Predicted effects of single mutations in a nanobody against a gamma-crystallin M3-like protein

The most distinctive feature of this site is a phenylalanine exposed on a strand of the target, a greasy aromatic surface with a lysine two positions further along. A binder here must cover the ring and also satisfy a positive charge and several exposed backbone groups. The target was a gamma-crystallin M3-like protein from the bony fishes and their relatives (Euteleosteomorpha), and the binder was a nanobody of 126 residues. Residues are numbered sequentially along each chain shown, not by an antibody scheme.

Target sequence: MTSSSMNMGRVVFFEDRNFQGRSYESSSDCADMSSYLNRCQSCKVERGCFMVYDRTNYMGNQFFLKRGDYSDYQSMMGMSDCIKSCRMIPMVSTQPITAQH
Starting binder sequence: QVQLQESGGGLVQAGGSLRLSCAASERLDSFDVVGWFRQGPGKEREFAAAILSVGDSTYYADSVKGRFTISRDNDKNTVYLQMNSLKPDDTAVYYCAADRHEGAVGINKASSYDYWGQGTQVTVSS

This is the structural model for those sequences.
């Protein structure tokens, strides 16, 4: 696999529920989302998978996000705090986890 | 009907090692996450380790990092927890858990997992 954008993820975080408000897009890791958003209450994972954290620097509770839309993740995931950092989950090119359909 | 069966528990002296196994009745790759939780005497059930189907990524509670290793063998439909440098505080019933919900999974949170084994006792003597 070449070093192309196919190996990068895509997640968009929104300040408010239901994908409203300012947004921040990440293609990989972000150690401190407060640098970009005052709060984060919804997100869309468009490519890849992400681990999101309720503290900065990949600390605290860990929530595995598959591809999909999360319109109110505090209620959906039982988080008491906003997502504050995220990390793309690496995928190995020789053994993909999800099978093609 | 999904069944998870833990084995490998027992009595071990501090500093010793044990390997727990969790055998699944279905293919492991049908789950998004498989994890180990433990419940010590008089304590709440707590997260120990998890492995994701994506990339075989592994995650550990701070209390076990560097000492415990989770792994999986898809051909045997089995997840392992290798426990080294055991301490008396590691004494607990260890539970295997798995989940395949649409959406998100709080991998540290017992309430996020739909499937559970019956547990296996690990006792670490001083």
């Amino acid at each position: 696999m070449t070093s192309s954008s196919m190996n990068m993820g895509r997640v968009v975080f929104f300040e408010d529920r239901n994908f409203q408000g300012r947004s921040y897009e990440s293609s990989s890791d972000c150690a401190d989302m407060s640098s970009y958003l005052n709060r984060c209450q919804s997100c869309k994972v468009e490519r890849g998978c992400f681990m999101v954290y309720d503290r900065t620097n990949y600390m605290g509770n860990q929530f595995f996000l598959k591809r999909g839309d999360y319109s109110d993740y505090q209620s959906m995931m039982g988080m008491s705090d906003c997502i504050k950092s995220c990390r793309m989950i690496p995928m190995v090119s020789t053994q993909p986890i999800t099978a093609q359909h | 009907q999904v069944q998870l069966q833990e084995s490998g528990g027992g009595l071990v002296q501090a500093g010793g090692s044990l390997r727990l196994s969790c055998a699944a009745s279905e293919r492991l790759d049908s789950f998004d996450v498989v994890g180990w939780f433990r419940q010590g005497p008089g304590k709440e059930r707590e997260f120990a380790a998890a492995i994701l189907s994506v990339g075989d990524s592994t995650y550990y509670a701070d209390s076990v990092k560097g000492r415990f290793t989770i792994s999986r063998d898809n051909d045997k439909n089995t997840v392992y927890l290798q426990m080294n440098s055991l301490k008396p505080d590691d004494t607990a019933v260890y539970y295997c858990a798995a989940d395949r919900h649409e959406g998100a999974v709080g991998i540290n949170k017992a309430s996020s997992y739909d499937y559970w084994g019956q547990g296996t006792q690990v006792t670490v003597s001083s």

The phenylalanine is target Phe64 and the lysine is target Lys66. In the starting model, binder Asp32 (CDR1), Leu52 and Val54 (both CDR2) lay against Phe64, while CDR3 ran alongside the target strand and paired with it backbone to backbone. Structures and binding outcomes alike were computed by a model, and nothing was measured at the bench. Each step introduced one mutation into the current lead, which was replaced only when a variant was predicted to be better.

The first step was Ser53Lys in CDR2, where the binder's serine had no steady contact with the target. The binding call for the mutation was no change, so the starting design remained the current lead. The modelled lysine also found no steady partner. Asp32 lost its packing against target Phe64, apparently at little cost.

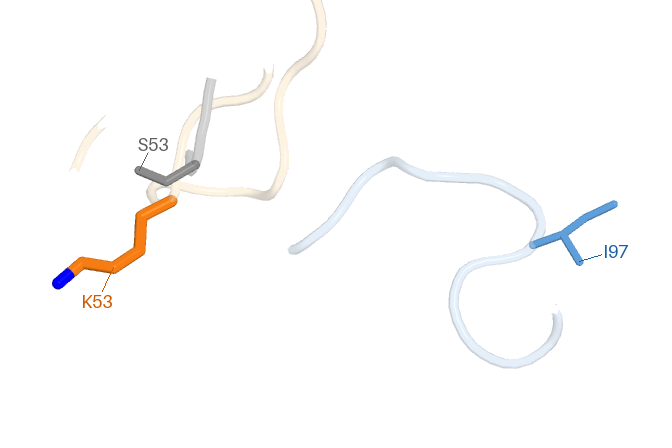
Close-up of Ser53Lys, with the old side chain in gray, the new one in orange and target residue Ile97 in blue. These views use one predicted model apiece and draw its polar contacts as dashes; the text counts only contacts that most of the models share.

The next step was Tyr59Leu, at the edge of CDR2, where the binder's tyrosine packed against target Met51. If tested, this variant would be expected to come out behind the current lead, which was kept. Leu59 still packed against Met51, but binder Leu52 lost its contact with target Ile89. Leucine is smaller and lacks the aromatic ring, which may have made it a poorer cover for this patch.

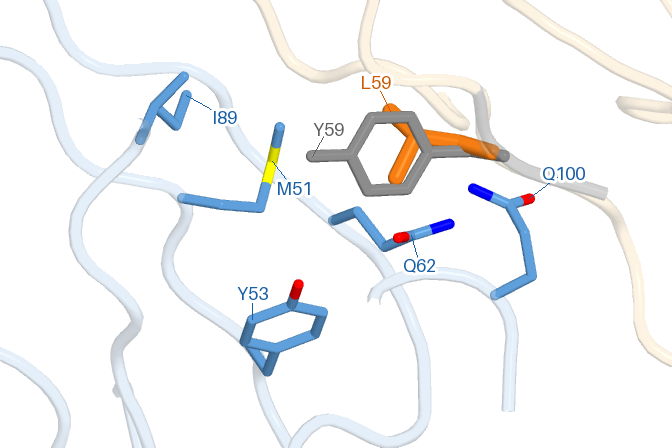
Close-up of Tyr59Leu with target residues Met51, Tyr53, Gln62, Ile89 and Gln100.

Leu52Gly followed in CDR2. Leu52 of the binder packed against target Phe64 and Ile89. Relative to the current lead, predicted binding deteriorated sharply, and the mutation was dropped. The model gave no reliable placement for the variant, so its contacts cannot be read. The likely reason is that glycine has no side chain with which to fill a hydrophobic contact.

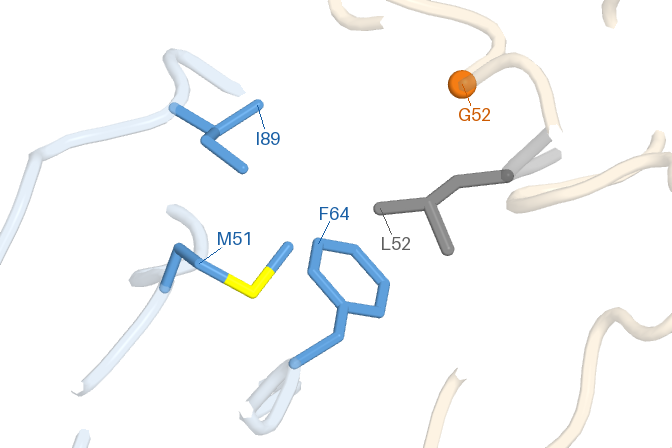
Close-up of Leu52Gly with target residues Met51, Phe64 and Ile89.

Val54Ala tested the neighboring CDR2 contact, where the binder's valine packed against target Cys49, Phe64 and Ile89. The variant was predicted to engage the target less strongly than the current lead, which stood. Ala54 made only marginal contact with Phe64, Ile89 and Pro90, and Asp32 no longer packed against Phe64. The smaller side chain probably left hydrophobic surface uncovered.

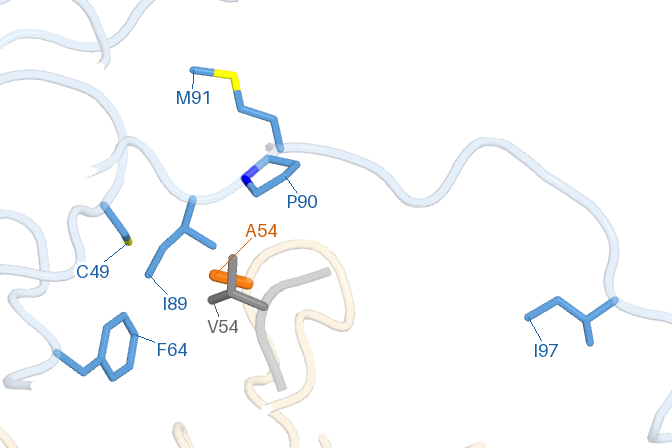
Close-up of Val54Ala with target residues Cys49, Phe64, Ile89, Pro90, Met91 and Ile97.

Asp32Asn removed a negative charge from CDR1. The binder's aspartate packed against target Phe64 and Lys66 and formed a salt bridge with the lysine. The binding call was no change, and the current lead was retained. Asn32 kept both packing contacts and replaced the salt bridge with a hydrogen bond to Lys66. This suggests that a polar group of the same size can stand in for the charge.

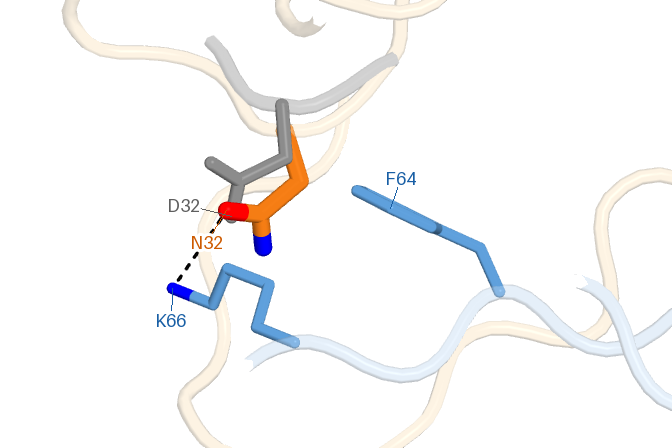
Close-up of Asp32Asn with target residues Phe64 and Lys66.

His101Gln was made in CDR3, where the binder's histidine came only marginally near target Lys66. If tested, it would be expected to come out level with the current lead, which was not replaced. In the model, the backbone of Gln101 formed a hydrogen bond to Lys66. Because that bond does not use the new side chain, it says little in favor of glutamine itself.

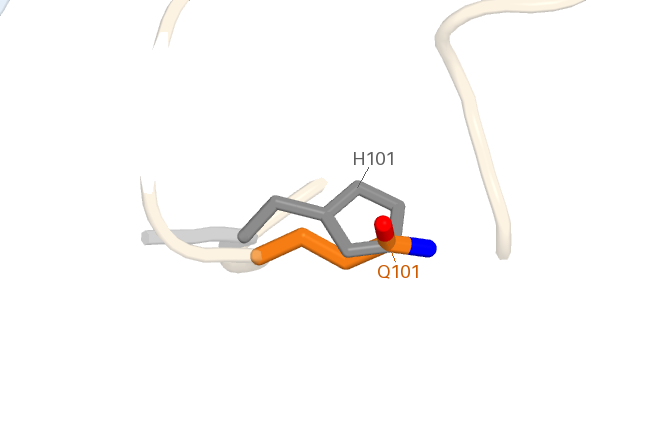
Close-up of His101Gln, with no target residue close enough to be drawn.

Ser53Pro returned to the CDR2 position that had no steady target contact. Relative to the current lead, predicted binding deteriorated, and the serine was kept. Pro53 touched nothing steadily either, but binder Val54 lost its packing against target Phe64 and Ile89, while Tyr59 gained a contact with Gln62. Proline restricts the backbone, so it may have disturbed the loop that presents Val54.

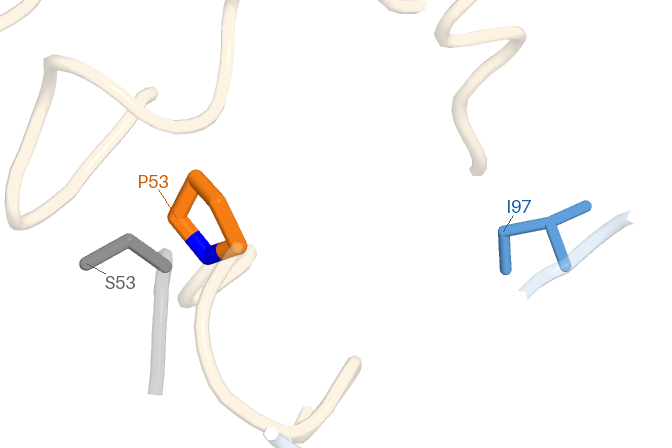
Close-up of Ser53Pro with target residue Ile97.

Gly55Leu placed a large hydrophobic side chain in CDR2, where the binder's glycine only grazed target Pro90. The variant was predicted to engage the target less strongly than the current lead, which was carried forward unchanged. Yet Leu55 packed against Pro90, Met91, Val92 and Ser93. Binder Leu52 lost its contact with Ile89, but the contacts do not clearly explain why the larger gain failed to help.

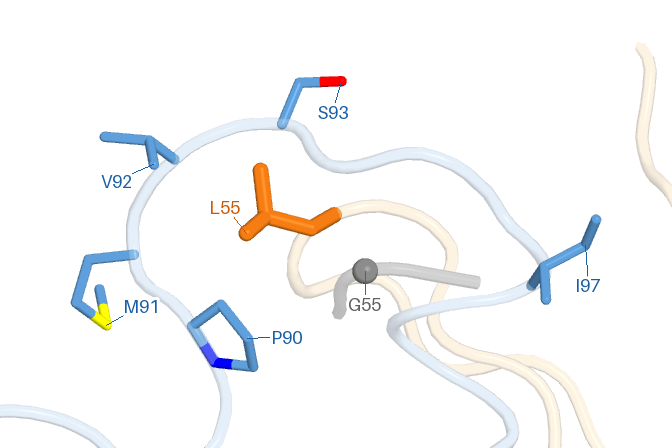
Close-up of Gly55Leu with target residues Pro90, Met91, Val92, Ser93 and Ile97.

Ile107Ser changed a CDR3 residue that packed against target Met51 and Gln62 and paired with Gln62 through its backbone. The binding call was a loss, and isoleucine was retained. Ser107 kept the backbone pairing and added a hydrogen bond to Gln62, but its packing was gone. The added polar contact apparently did not repay the lost hydrophobic one.

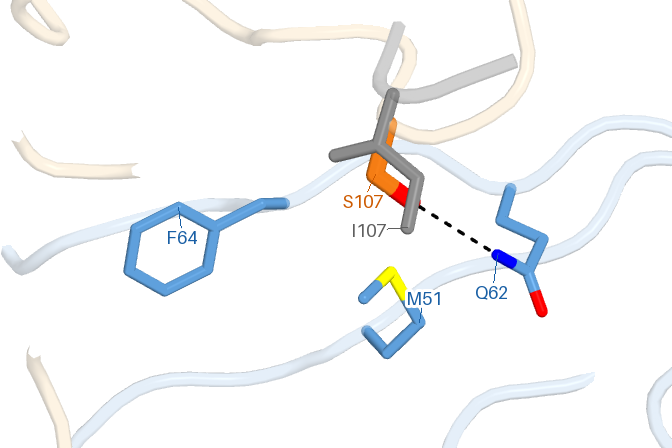
Close-up of Ile107Ser with target residues Met51, Gln62 and Phe64.

Ile107Gln tried a longer polar side chain in place of the same isoleucine, with its packing on target Met51 and Gln62. If tested, it would be expected to come out far behind the current lead, which was kept. No trustworthy placement was obtained, so the contacts offer no explanation. Glutamine's polarity may suit this position poorly, as serine's did.

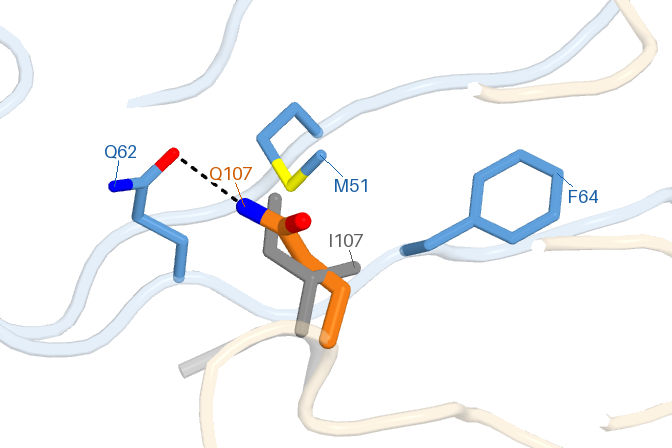
Close-up of Ile107Gln with target residues Met51, Gln62 and Phe64.

Asn108Phe altered the next CDR3 residue, whose side chain formed a hydrogen bond to the backbone of target Gln62. Relative to the current lead, predicted binding deteriorated, and asparagine stayed. Phe108 packed against Gln62 but could not replace the hydrogen bond, because its side chain is nonpolar. That loss is the likely reason for the outcome.

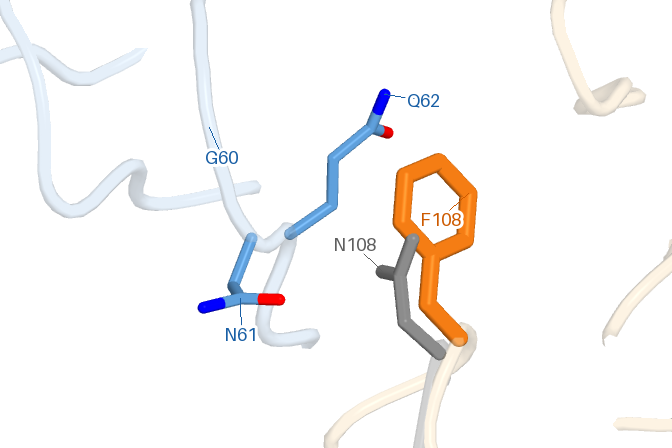
Close-up of Asn108Phe with target residues Gly60, Asn61 and Gln62.

Asp32Glu kept the charge of the CDR1 residue that bridged to target Lys66 and packed against Phe64, but lengthened its side chain. The variant was predicted to engage the target less strongly than the current lead, which was retained. Glu32 packed only against Lys66, losing both the salt bridge and the contact with Phe64. Since asparagine had held level, the extra length seems a likelier problem than any change in charge.

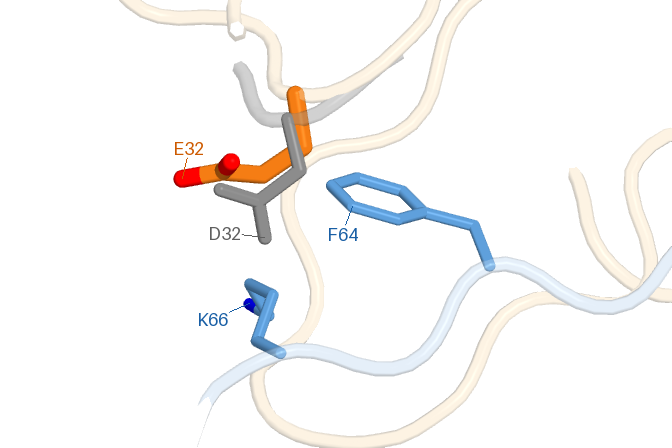
Close-up of Asp32Glu with target residues Phe64 and Lys66.

Ile107Arg put a positive charge where the binder's isoleucine packed against target Met51 and Gln62. The binding call was a large loss, and the mutation was not carried forward. The variant again had no dependable placement. A charged side chain is probably costly in a position that favors hydrophobic packing.

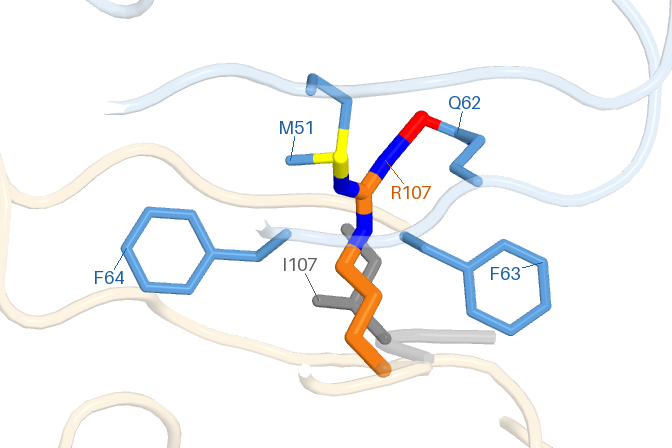
Close-up of Ile107Arg with target residues Met51, Gln62, Phe63 and Phe64.

Val105Ile enlarged a CDR3 side chain by one carbon. The binder's valine paired with target Phe64 through its backbone, with no steady side-chain packing. If tested, the variant would be expected to come out ahead of the current lead, and it became the new one. Ile105 kept the pairing and packed against Phe64, while binder Ala104 gained a backbone pairing with Ser75. The added hydrophobic contact is a plausible reason.

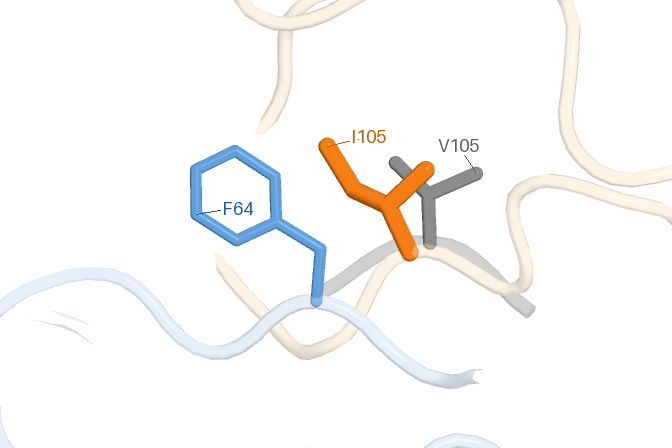
Close-up of Val105Ile with target residue Phe64.

Ile105Phe then tested an aromatic side chain at that position, where the binder's isoleucine now both paired with and packed against target Phe64. Relative to the current lead, predicted binding deteriorated sharply, and Ile105 was kept. Phe105 retained the backbone pairing but not the packing, and Ala104 lost its pairing with Ser75. The bulky ring was probably a poor fit.

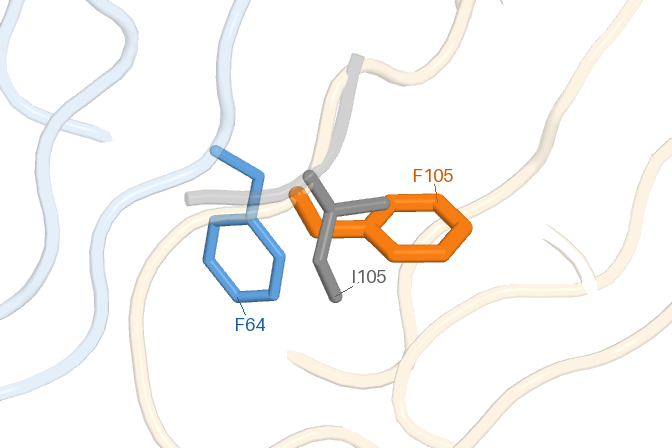
Close-up of Ile105Phe with target residue Phe64.

Glu102Asp shortened an acidic CDR3 side chain that came only marginally near target Lys66. The variant was predicted to engage the target as strongly as the current lead, which was left as it was. Asp102 remained at the same marginal distance, and Ala104 gained a contact with Met79. With the charge preserved and little contact to lose, a neutral result is unsurprising.

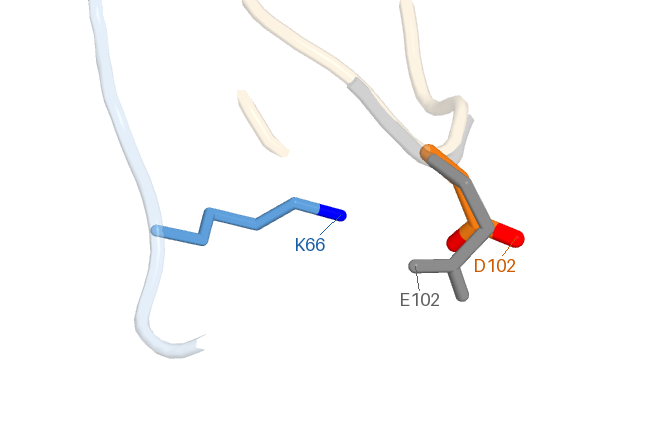
Close-up of Glu102Asp with target residue Lys66.

Gly106Asn gave a side chain to a CDR3 glycine that only grazed target Gln62 and Phe63. The binding call was a gain, and the variant, which also carried Ile105, became the current lead. Asn106 formed a hydrogen bond to Asn61 and packed against Asn61 and Phe63. Binder Asn108 gained packing on Gln62, although Ile107 lost Met51 and Lys109 lost Phe63. The new polar contacts probably outweighed those losses.

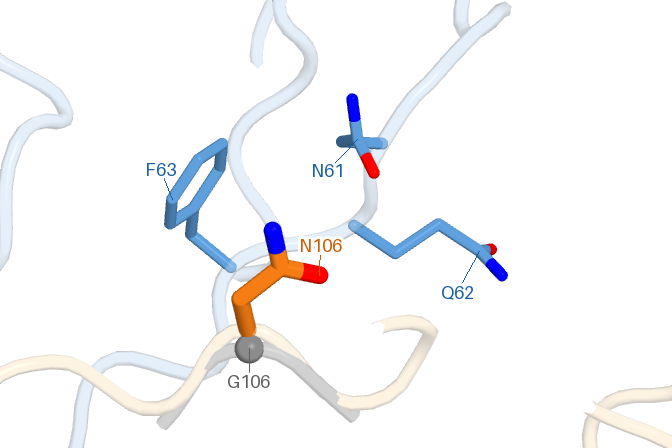
Close-up of Gly106Asn with target residues Asn61, Gln62 and Phe63.

Gly55Ser added a small polar side chain to the CDR2 glycine, which lay at the margin of target Pro90 and Met91. If tested, it would be expected to come out level with the current lead, which was retained. Ser55 made only marginal contacts, with Ile89, Pro90 and Val92. Val54 lost its packing on Ile89 and Asn106 its hydrogen bond to Asn61, while Ala104 gained Tyr70. The contacts do not settle why these changes balanced.

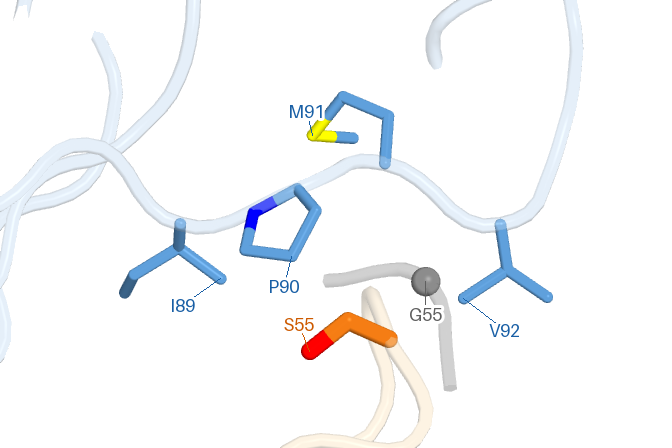
Close-up of Gly55Ser with target residues Ile89, Pro90, Met91 and Val92.

Ile105Leu exchanged the CDR3 isoleucine, which paired with and packed against target Phe64, for a side chain of equal size but different branching. Relative to the current lead, predicted binding deteriorated, and isoleucine was kept. Leu105 preserved the backbone pairing but lost the packing on Phe64, which suggests that shape matters here as well as size.

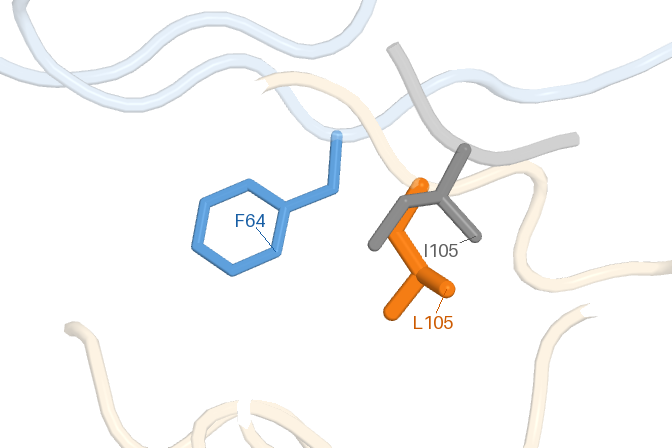
Close-up of Ile105Leu with target residue Phe64.

The best design overall was therefore the starting nanobody with Val105Ile + Gly106Asn. It was predicted to bind better than the start, with moderate confidence in the modelled interface.

Final binder sequence: QVQLQESGGGLVQAGGSLRLSCAASERLDSFDVVGWFRQGPGKEREFAAAILSVGDSTYYADSVKGRFTISRDNDKNTVYLQMNSLKPDDTAVYYCAADRHEGAININKASSYDYWGQGTQVTVSS

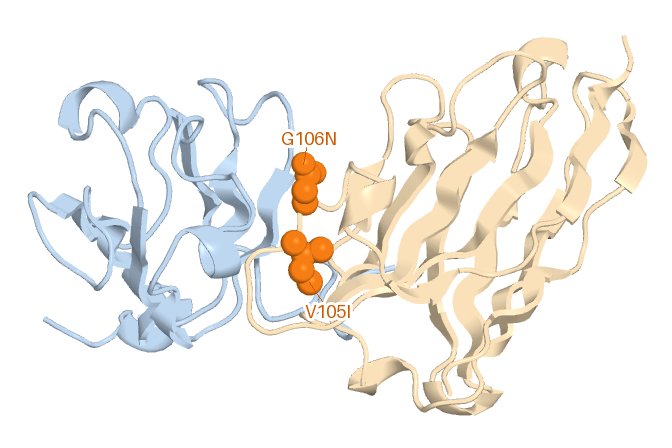
The whole final complex, with the target in pale blue, the binder in pale orange and the side chains that differ from the start as orange spheres.

For this target, the predictions favor a hydrophobic cover over Phe64 and Ile89, supplied by Leu52 and Val54 of the binder; trimming either was unfavorable. Position 59 favors tyrosine over leucine beside Met51. Position 32 favors a short polar side chain near Lys66: aspartate and asparagine were level, whereas glutamate was worse. In CDR3, position 105 favors isoleucine over valine, leucine or phenylalanine, and position 107 favors isoleucine over serine, glutamine or arginine. Asparagine suits position 106, where it can reach Asn61, and position 108, where it bonds to the backbone of Gln62. Positions 101 and 102 tolerated the conservative changes tried. What to avoid is proline at 53, although lysine was tolerated there, and leucine at 55, where serine was neutral. New contacts alone did not guarantee a predicted gain; those already made by neighboring residues also had to be considered.